Side-chain variants of a minibinder against a NIPSNAP domain

The target was a NIPSNAP domain-containing protein from Pseudomonadota: MLYEIRTYTFKPLRGADWLALYRSEGLPLQKEFLGELTGFFTTEIGEISQIVHIWAYESLDDRIERRDRMAADSRWQEFGRKVKALDILVSMESRIMRPTEFSPLQ

The starting design was a 90-residue minibinder: SDLTPEERFRLGRRKFTLALEVAFREQGVTEEELRRQMEADPDAVFRFYYRKVLARARVDPDAREGLRLLGSEAAERDVFLRLVRSFFTP

Co-folded model of the target and the binder:
Amino acid sequence: MLYEIRTYTFKPLRGADWLALYRSEGLPLQKEFLGELTGFFTTEIGEISQIVHIWAYESLDDRIERRDRMAADSRWQEFGRKVKALDILVSMESRIMRPTEFSPLQ
Amino acid sequence: SDLTPEERFRLGRRKFTLALEVAFREQGVTEEELRRQMEADPDAVFRFYYRKVLARARVDPDAREGLRLLGSEAAERDVFLRLVRSFFTP
């Protein structure tokens, strides 16, 4: 499997506002369209304005197909407008990674 | 072959994106650098990586088949830009 690790940084004290919108309107659509949600974490100690979430895909091509379908959905476009209007995301990072042979996740 | 046009496009896209993976890995580009380059001139970024895929296609039959199946630089450009832009969206 191919894993995408996304790290989002929010403005101070604004993470809960984004998570509330995401839980109600973003996450259900991502579960419908994307691969497997492997993990989703808030930061307890460290950069407390950051979350990390991990998605599994068969390949970059699988990810393209899935994200294209999601991007064309009007509900996802509406979610995108709400995220932009909140204006609380400072940065988004993405890493595309493959497991080693000794990783519990394969 | 007996592939439908949709099946042909998807197979071509799969082979092309595998060749792109190699090009990205060989270049060692960081996400921050790629973002900045895409903001400045997406077509130049495409042309840079497309040349790497073309070079690979000289010796890699799968990369060559991906280009043949997609059938045009415009199709390959569209696949590339949508892929790379998706790294920087939610």

The site combined a target helix, running through Leu60 to Asp68, with strands bearing Arg6, Tyr8, Met92, Ser94 and Ile96. Trp18, Trp76, Phe79, Val83 and Arg98 also lay within it. All structures and effects on binding were computed, and none was measured. Each mutant carried one swap in the binder and was compared with its parent, the best design up to that point.

Glutamate in place of Arg14, in helix 1, was predicted to be neutral. Both residues lay against target Asp61 and shared a backbone hydrogen bond with it, although binder Arg13 lost its packing with target Ile64. Charge seemed to matter little here, and arginine stayed.

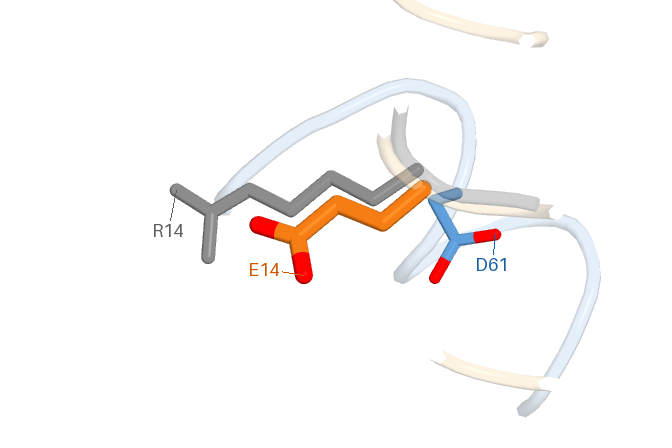
Glutamate in place of Arg14 beside target Asp61, with the old side chain gray, the new one orange and the target blue. Each close-up shows one of several predicted models, with close polar atoms joined by dashes; the discussion ignores those that don't recur across predictions.

With glutamate in place of Ser86, in helix 5, predicted affinity was far lower. Serine had formed side-chain and backbone hydrogen bonds with target Arg63, whereas the mutant could not be placed reliably on the target. Glutamate can pair with arginine, but may have been too long for this space.

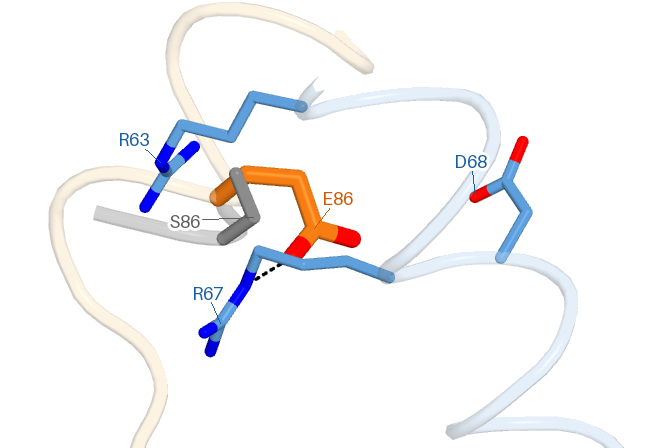
Glutamate in place of Ser86, with target Arg63, Arg67 and Asp68.

Tyrosine in place of Arg82, also in helix 5, was predicted to be severely damaging. The arginine had made a salt bridge with target Asp68, which an uncharged ring cannot reproduce. No dependable complex emerged, so lost charge and added bulk both remained possible causes.

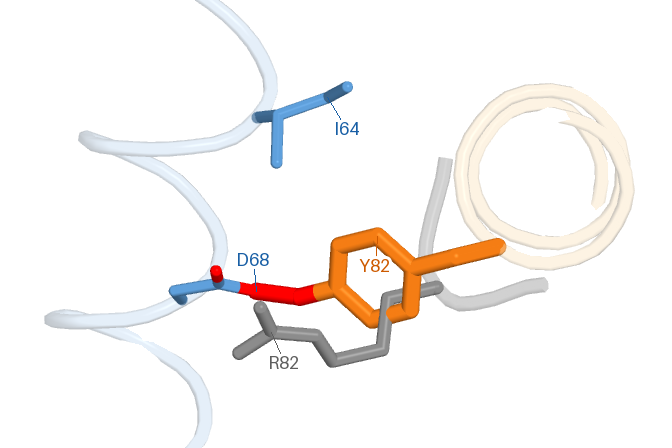
Tyrosine in place of Arg82, with target Ile64 and Asp68.

In helix 1, tyrosine in place of Thr17 was predicted to be tolerated. Threonine had only grazed target Asp61 and Ile64, while the ring rested on both and on Leu60. However, binder Arg13 lost its packing with target Asp61, as did binder Leu83 with target Ile64. These changes may have cancelled out, and the swap was not kept.

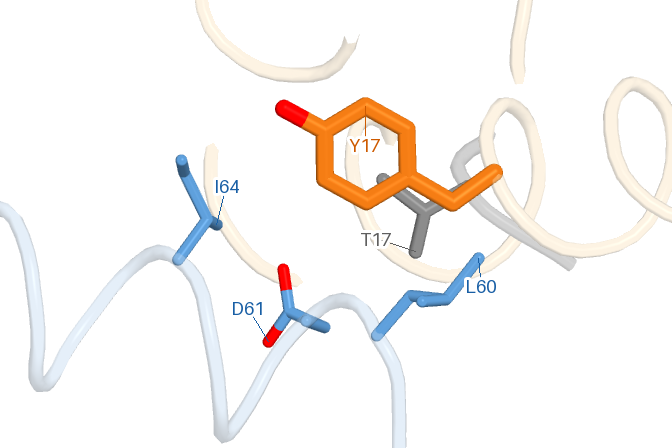
Tyrosine in place of Thr17, with target Leu60, Asp61 and Ile64.

The mutant with arginine in place of Ser86 was far less likely to bind, by the model. Its position on the target was uncertain. A long cation replacing the hydrogen-bond partner of target Arg63 could have been repelled, but since glutamate also fared badly, size was the simpler explanation.

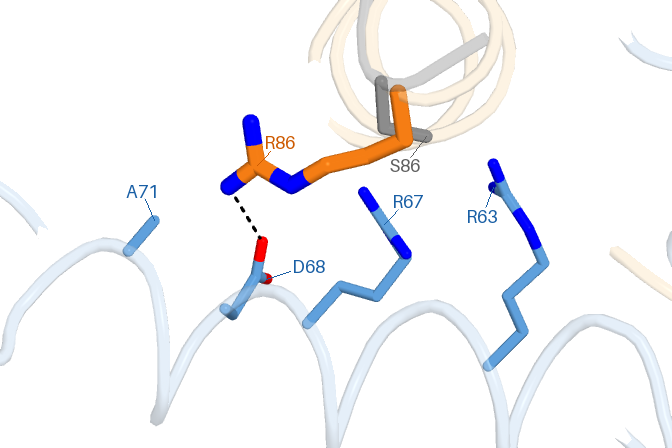
Arginine in place of Ser86, with target Arg63, Arg67, Asp68 and Ala71.

Tyrosine in place of Thr89, in the C-terminal loop, left predicted affinity about the same. Backbone hydrogen bonds with target Arg6 and Arg67 persisted, while threonine's additional bond to Arg67 disappeared, suggesting that it was dispensable. The parent was retained.

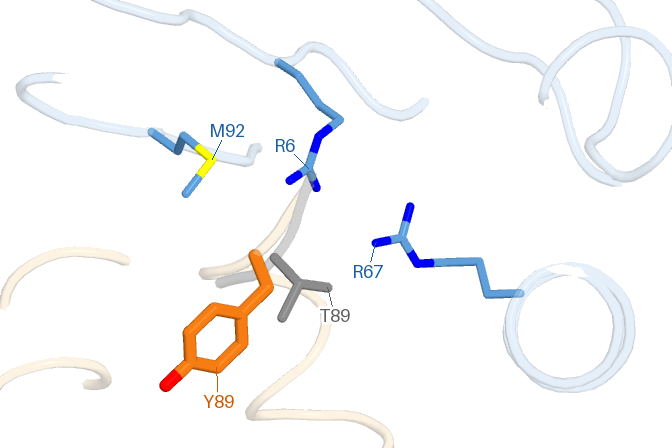
Tyrosine in place of Thr89, with target Arg6, Arg67 and Met92.

In helix 5, tyrosine in place of Phe87 was predicted to be deleterious. Phenylalanine had nestled against target Arg63 and Ile96, and the mutant gave no trustworthy bound structure. The added hydroxyl may have lacked either room or a polar partner.

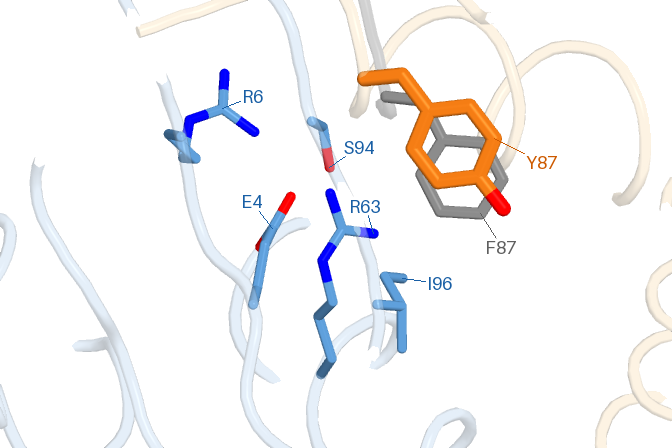
Tyrosine in place of Phe87, with target Glu4, Arg6, Arg63, Ser94 and Ile96.

Leucine in place of Glu31, in helix 2, was predicted to be strongly beneficial. Glutamate had scarcely reached target Met92 and Ser94, whereas leucine settled against Ser94. Binder Phe87 gained a backbone hydrogen bond with target Arg6, and binder Arg35 lost its bond to the backbone of target Met92. A nonpolar side chain was probably easier to bury against this strand than a carboxylate. This mutant became the parent.

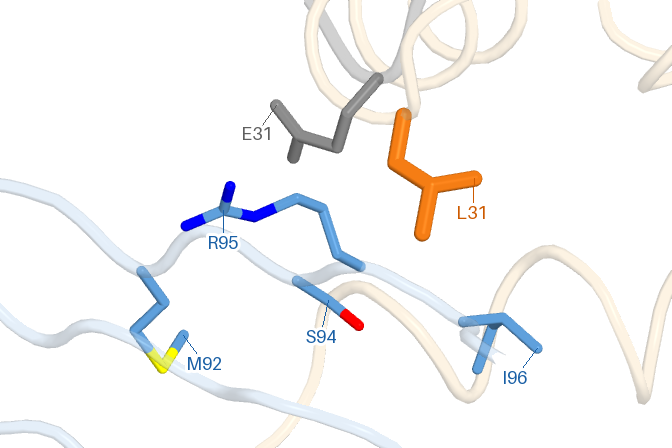
Leucine in place of Glu31, with target Met92, Ser94, Arg95 and Ile96.

Tryptophan in place of Phe87 gave a much lower predicted affinity. It preserved the packing with target Arg63 and Ile96 and the backbone bond with Arg6. Elsewhere, binder Glu21 gained contact with target Leu60, and binder Arg13 lost contact with target Ile64. These shifts did not explain so large a penalty, though the tyrosine result also suggested little room beyond phenylalanine.

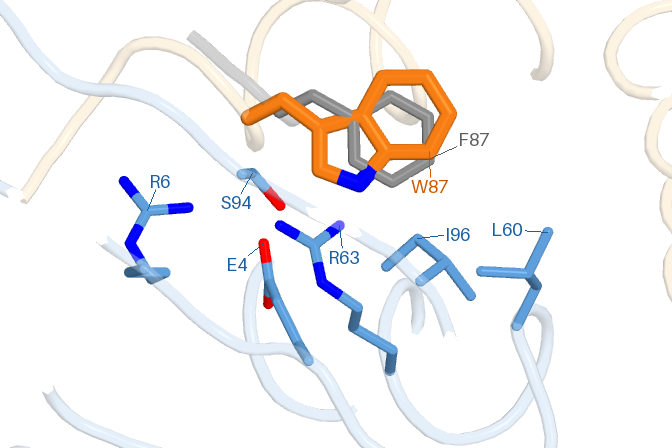
Tryptophan in place of Phe87, with target Arg6, Leu60, Arg63 and Ile96.

At the C terminus, leucine in place of Pro90 was predicted to be advantageous. Proline had packed only against target Met92. Leucine also reached target Tyr8, Trp76, Phe79 and Val83 while keeping the backbone hydrogen bond with Arg67. It appeared to fill a hydrophobic pocket more fully, and the swap was carried forward.

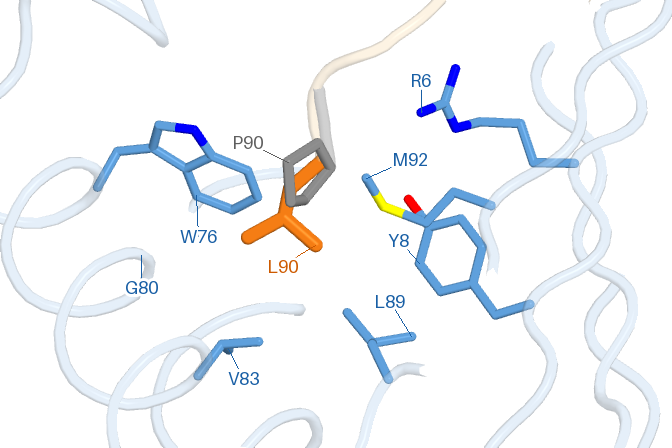
Leucine in place of Pro90, with target Tyr8, Trp76, Val83 and Met92.

Isoleucine in place of Thr89 was predicted to be neutral. The hydrogen bonds with target Arg67 were lost, leaving the backbone bond with Arg6. As with tyrosine, threonine's own hydroxyl seemed unnecessary, but the parent stood.

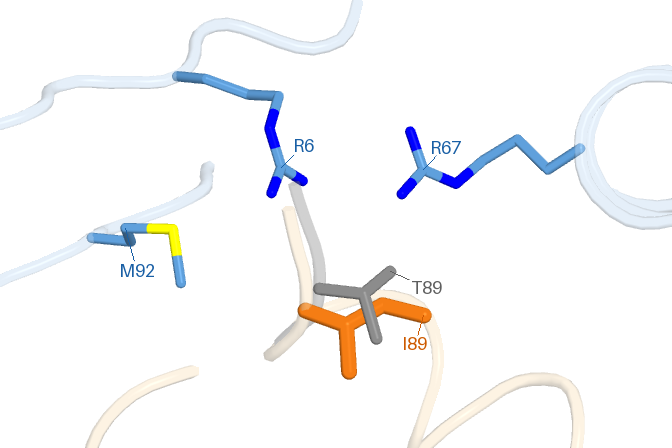
Isoleucine in place of Thr89, with target Arg6, Arg67 and Met92.

With aspartate in place of Leu18, in helix 1, the design was more likely to bind, by the model. Leucine had brushed target Arg98, and aspartate made similarly faint contact with target Ser59, against which binder Arg14 now packed. The contacts left the cause unclear, although a polar residue may have suited the rim of the interface. Asp18 joined Leu31 and Leu90 in the parent.

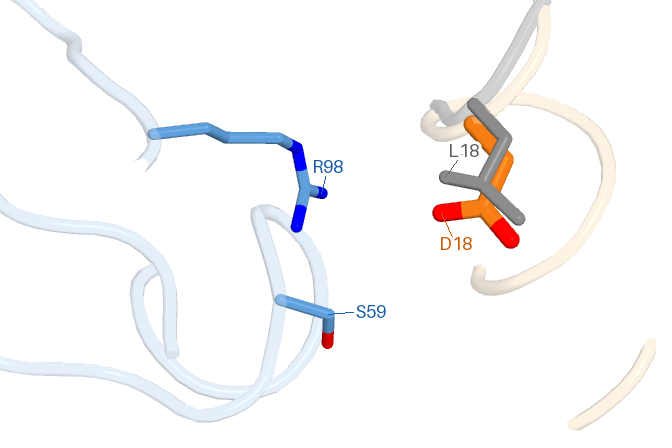
Aspartate in place of Leu18, with target Ser59 and Arg98.

Glutamate in place of Leu90 lowered predicted affinity. It retained contact with target Tyr8, Met92 and Arg67 and added a hydrogen bond to target Trp18, but no longer packed against Trp76 or Val83. The new bond apparently did not repay the lost packing and the cost of burying a charge.

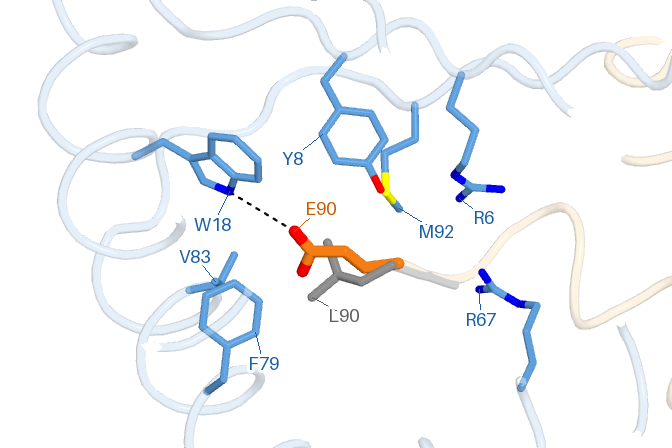
Glutamate in place of Leu90, with target Tyr8, Trp18, Arg67, Val83 and Met92.

Asparagine in place of Glu21, in helix 1, was predicted to be deleterious. Packing with target Leu60 survived, but the salt bridge to target Arg98 did not, and binder Arg25 now lay close to that arginine. The acid had probably both attracted Arg98 and offset repulsion between the positive charges.

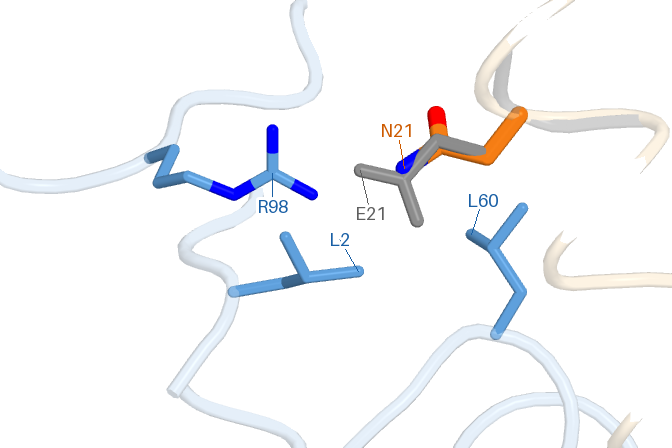
Asparagine in place of Glu21, with target Leu2, Leu60 and Arg98.

The mutant with lysine in place of Arg14 was about as likely to bind as its parent, by the model. Either side chain leaned on target Ser59 and Asp61. Together with the glutamate result, this implied that various long polar residues could serve, and arginine remained.

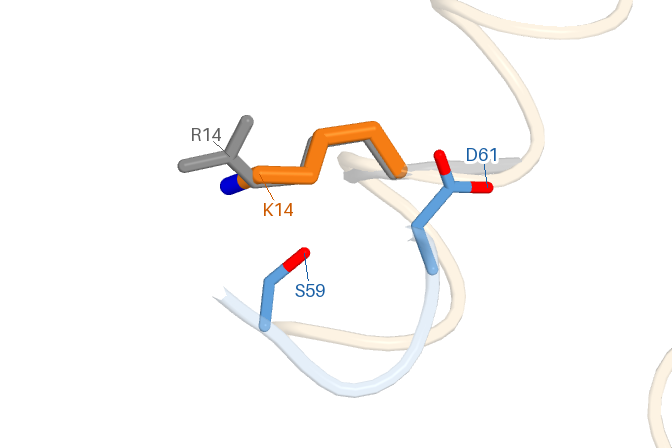
Lysine in place of Arg14, with target Ser59 and Asp61.

With isoleucine in place of Leu83, in helix 5, predicted affinity was lower. Leucine had spanned target Leu60 and Ile64, but isoleucine reached only Ile64, which also lost its contact with binder Arg13. As the two side chains are isomers, the position of the branch presumably mattered.

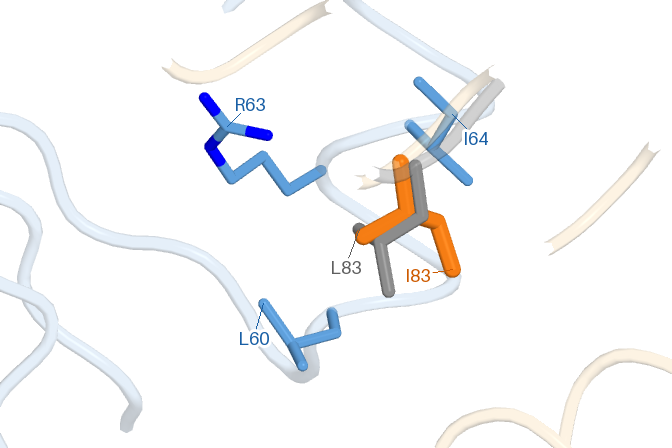
Isoleucine in place of Leu83, with target Leu60, Arg63 and Ile64.

Lysine in place of Leu83 was predicted to be highly damaging. The model found no convincing arrangement for the complex. A charged amine would plausibly be a poor match for the nonpolar surface of target Leu60 and Ile64 that leucine had covered.

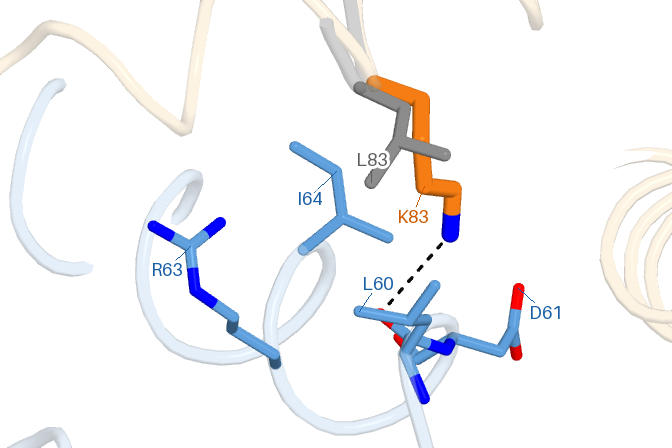
Lysine in place of Leu83, with target Leu60, Asp61, Arg63 and Ile64.

The best design overall combined Asp18, Leu31 and Leu90. Its interface was modelled with confidence, and its predicted affinity was far higher than that of the starting design. Its sequence was: SDLTPEERFRLGRRKFTDALEVAFREQGVTLEELRRQMEADPDAVFRFYYRKVLARARVDPDAREGLRLLGSEAAERDVFLRLVRSFFTL

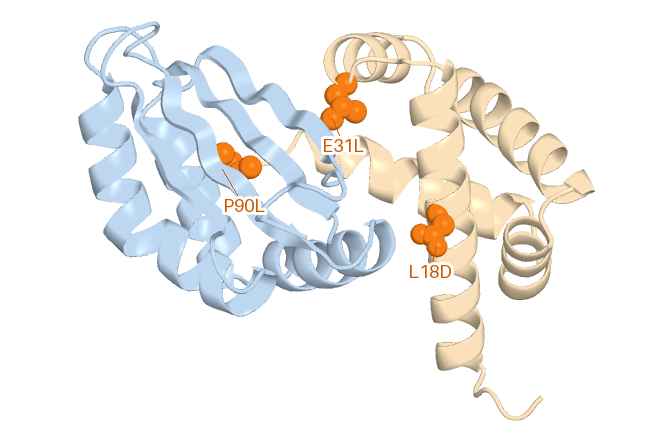
The final complex, with the target pale blue, the binder pale orange and side chains that differ from the start as orange spheres.

Taken together, the predictions favored closely fitted nonpolar side chains on the binder: Leu31 against target Ser94, Leu83 across target Leu60 and Ile64, Phe87 against target Leu60, Arg63 and Ile96, and Leu90 in the pocket lined by target Tyr8, Trp76, Val83 and Met92. Around these, they favored a small Ser86 bonded to target Arg63, and complementary charges, with Glu21 facing target Arg98 and Arg82 facing target Asp68. Aspartate was preferred to leucine at binder position 18. Binder Arg10 and Arg13 formed salt bridges with the target's acidic patch at Asp61 and Glu65, but were never varied, while positions 14, 17 and 89 accepted the swaps tried. The changes to avoid, by the model, were charge at binder positions 31, 83 and 90, a β-branched residue at 83, long charged side chains at 86, anything larger than phenylalanine at 87, and loss of the salt bridges at 21 and 82.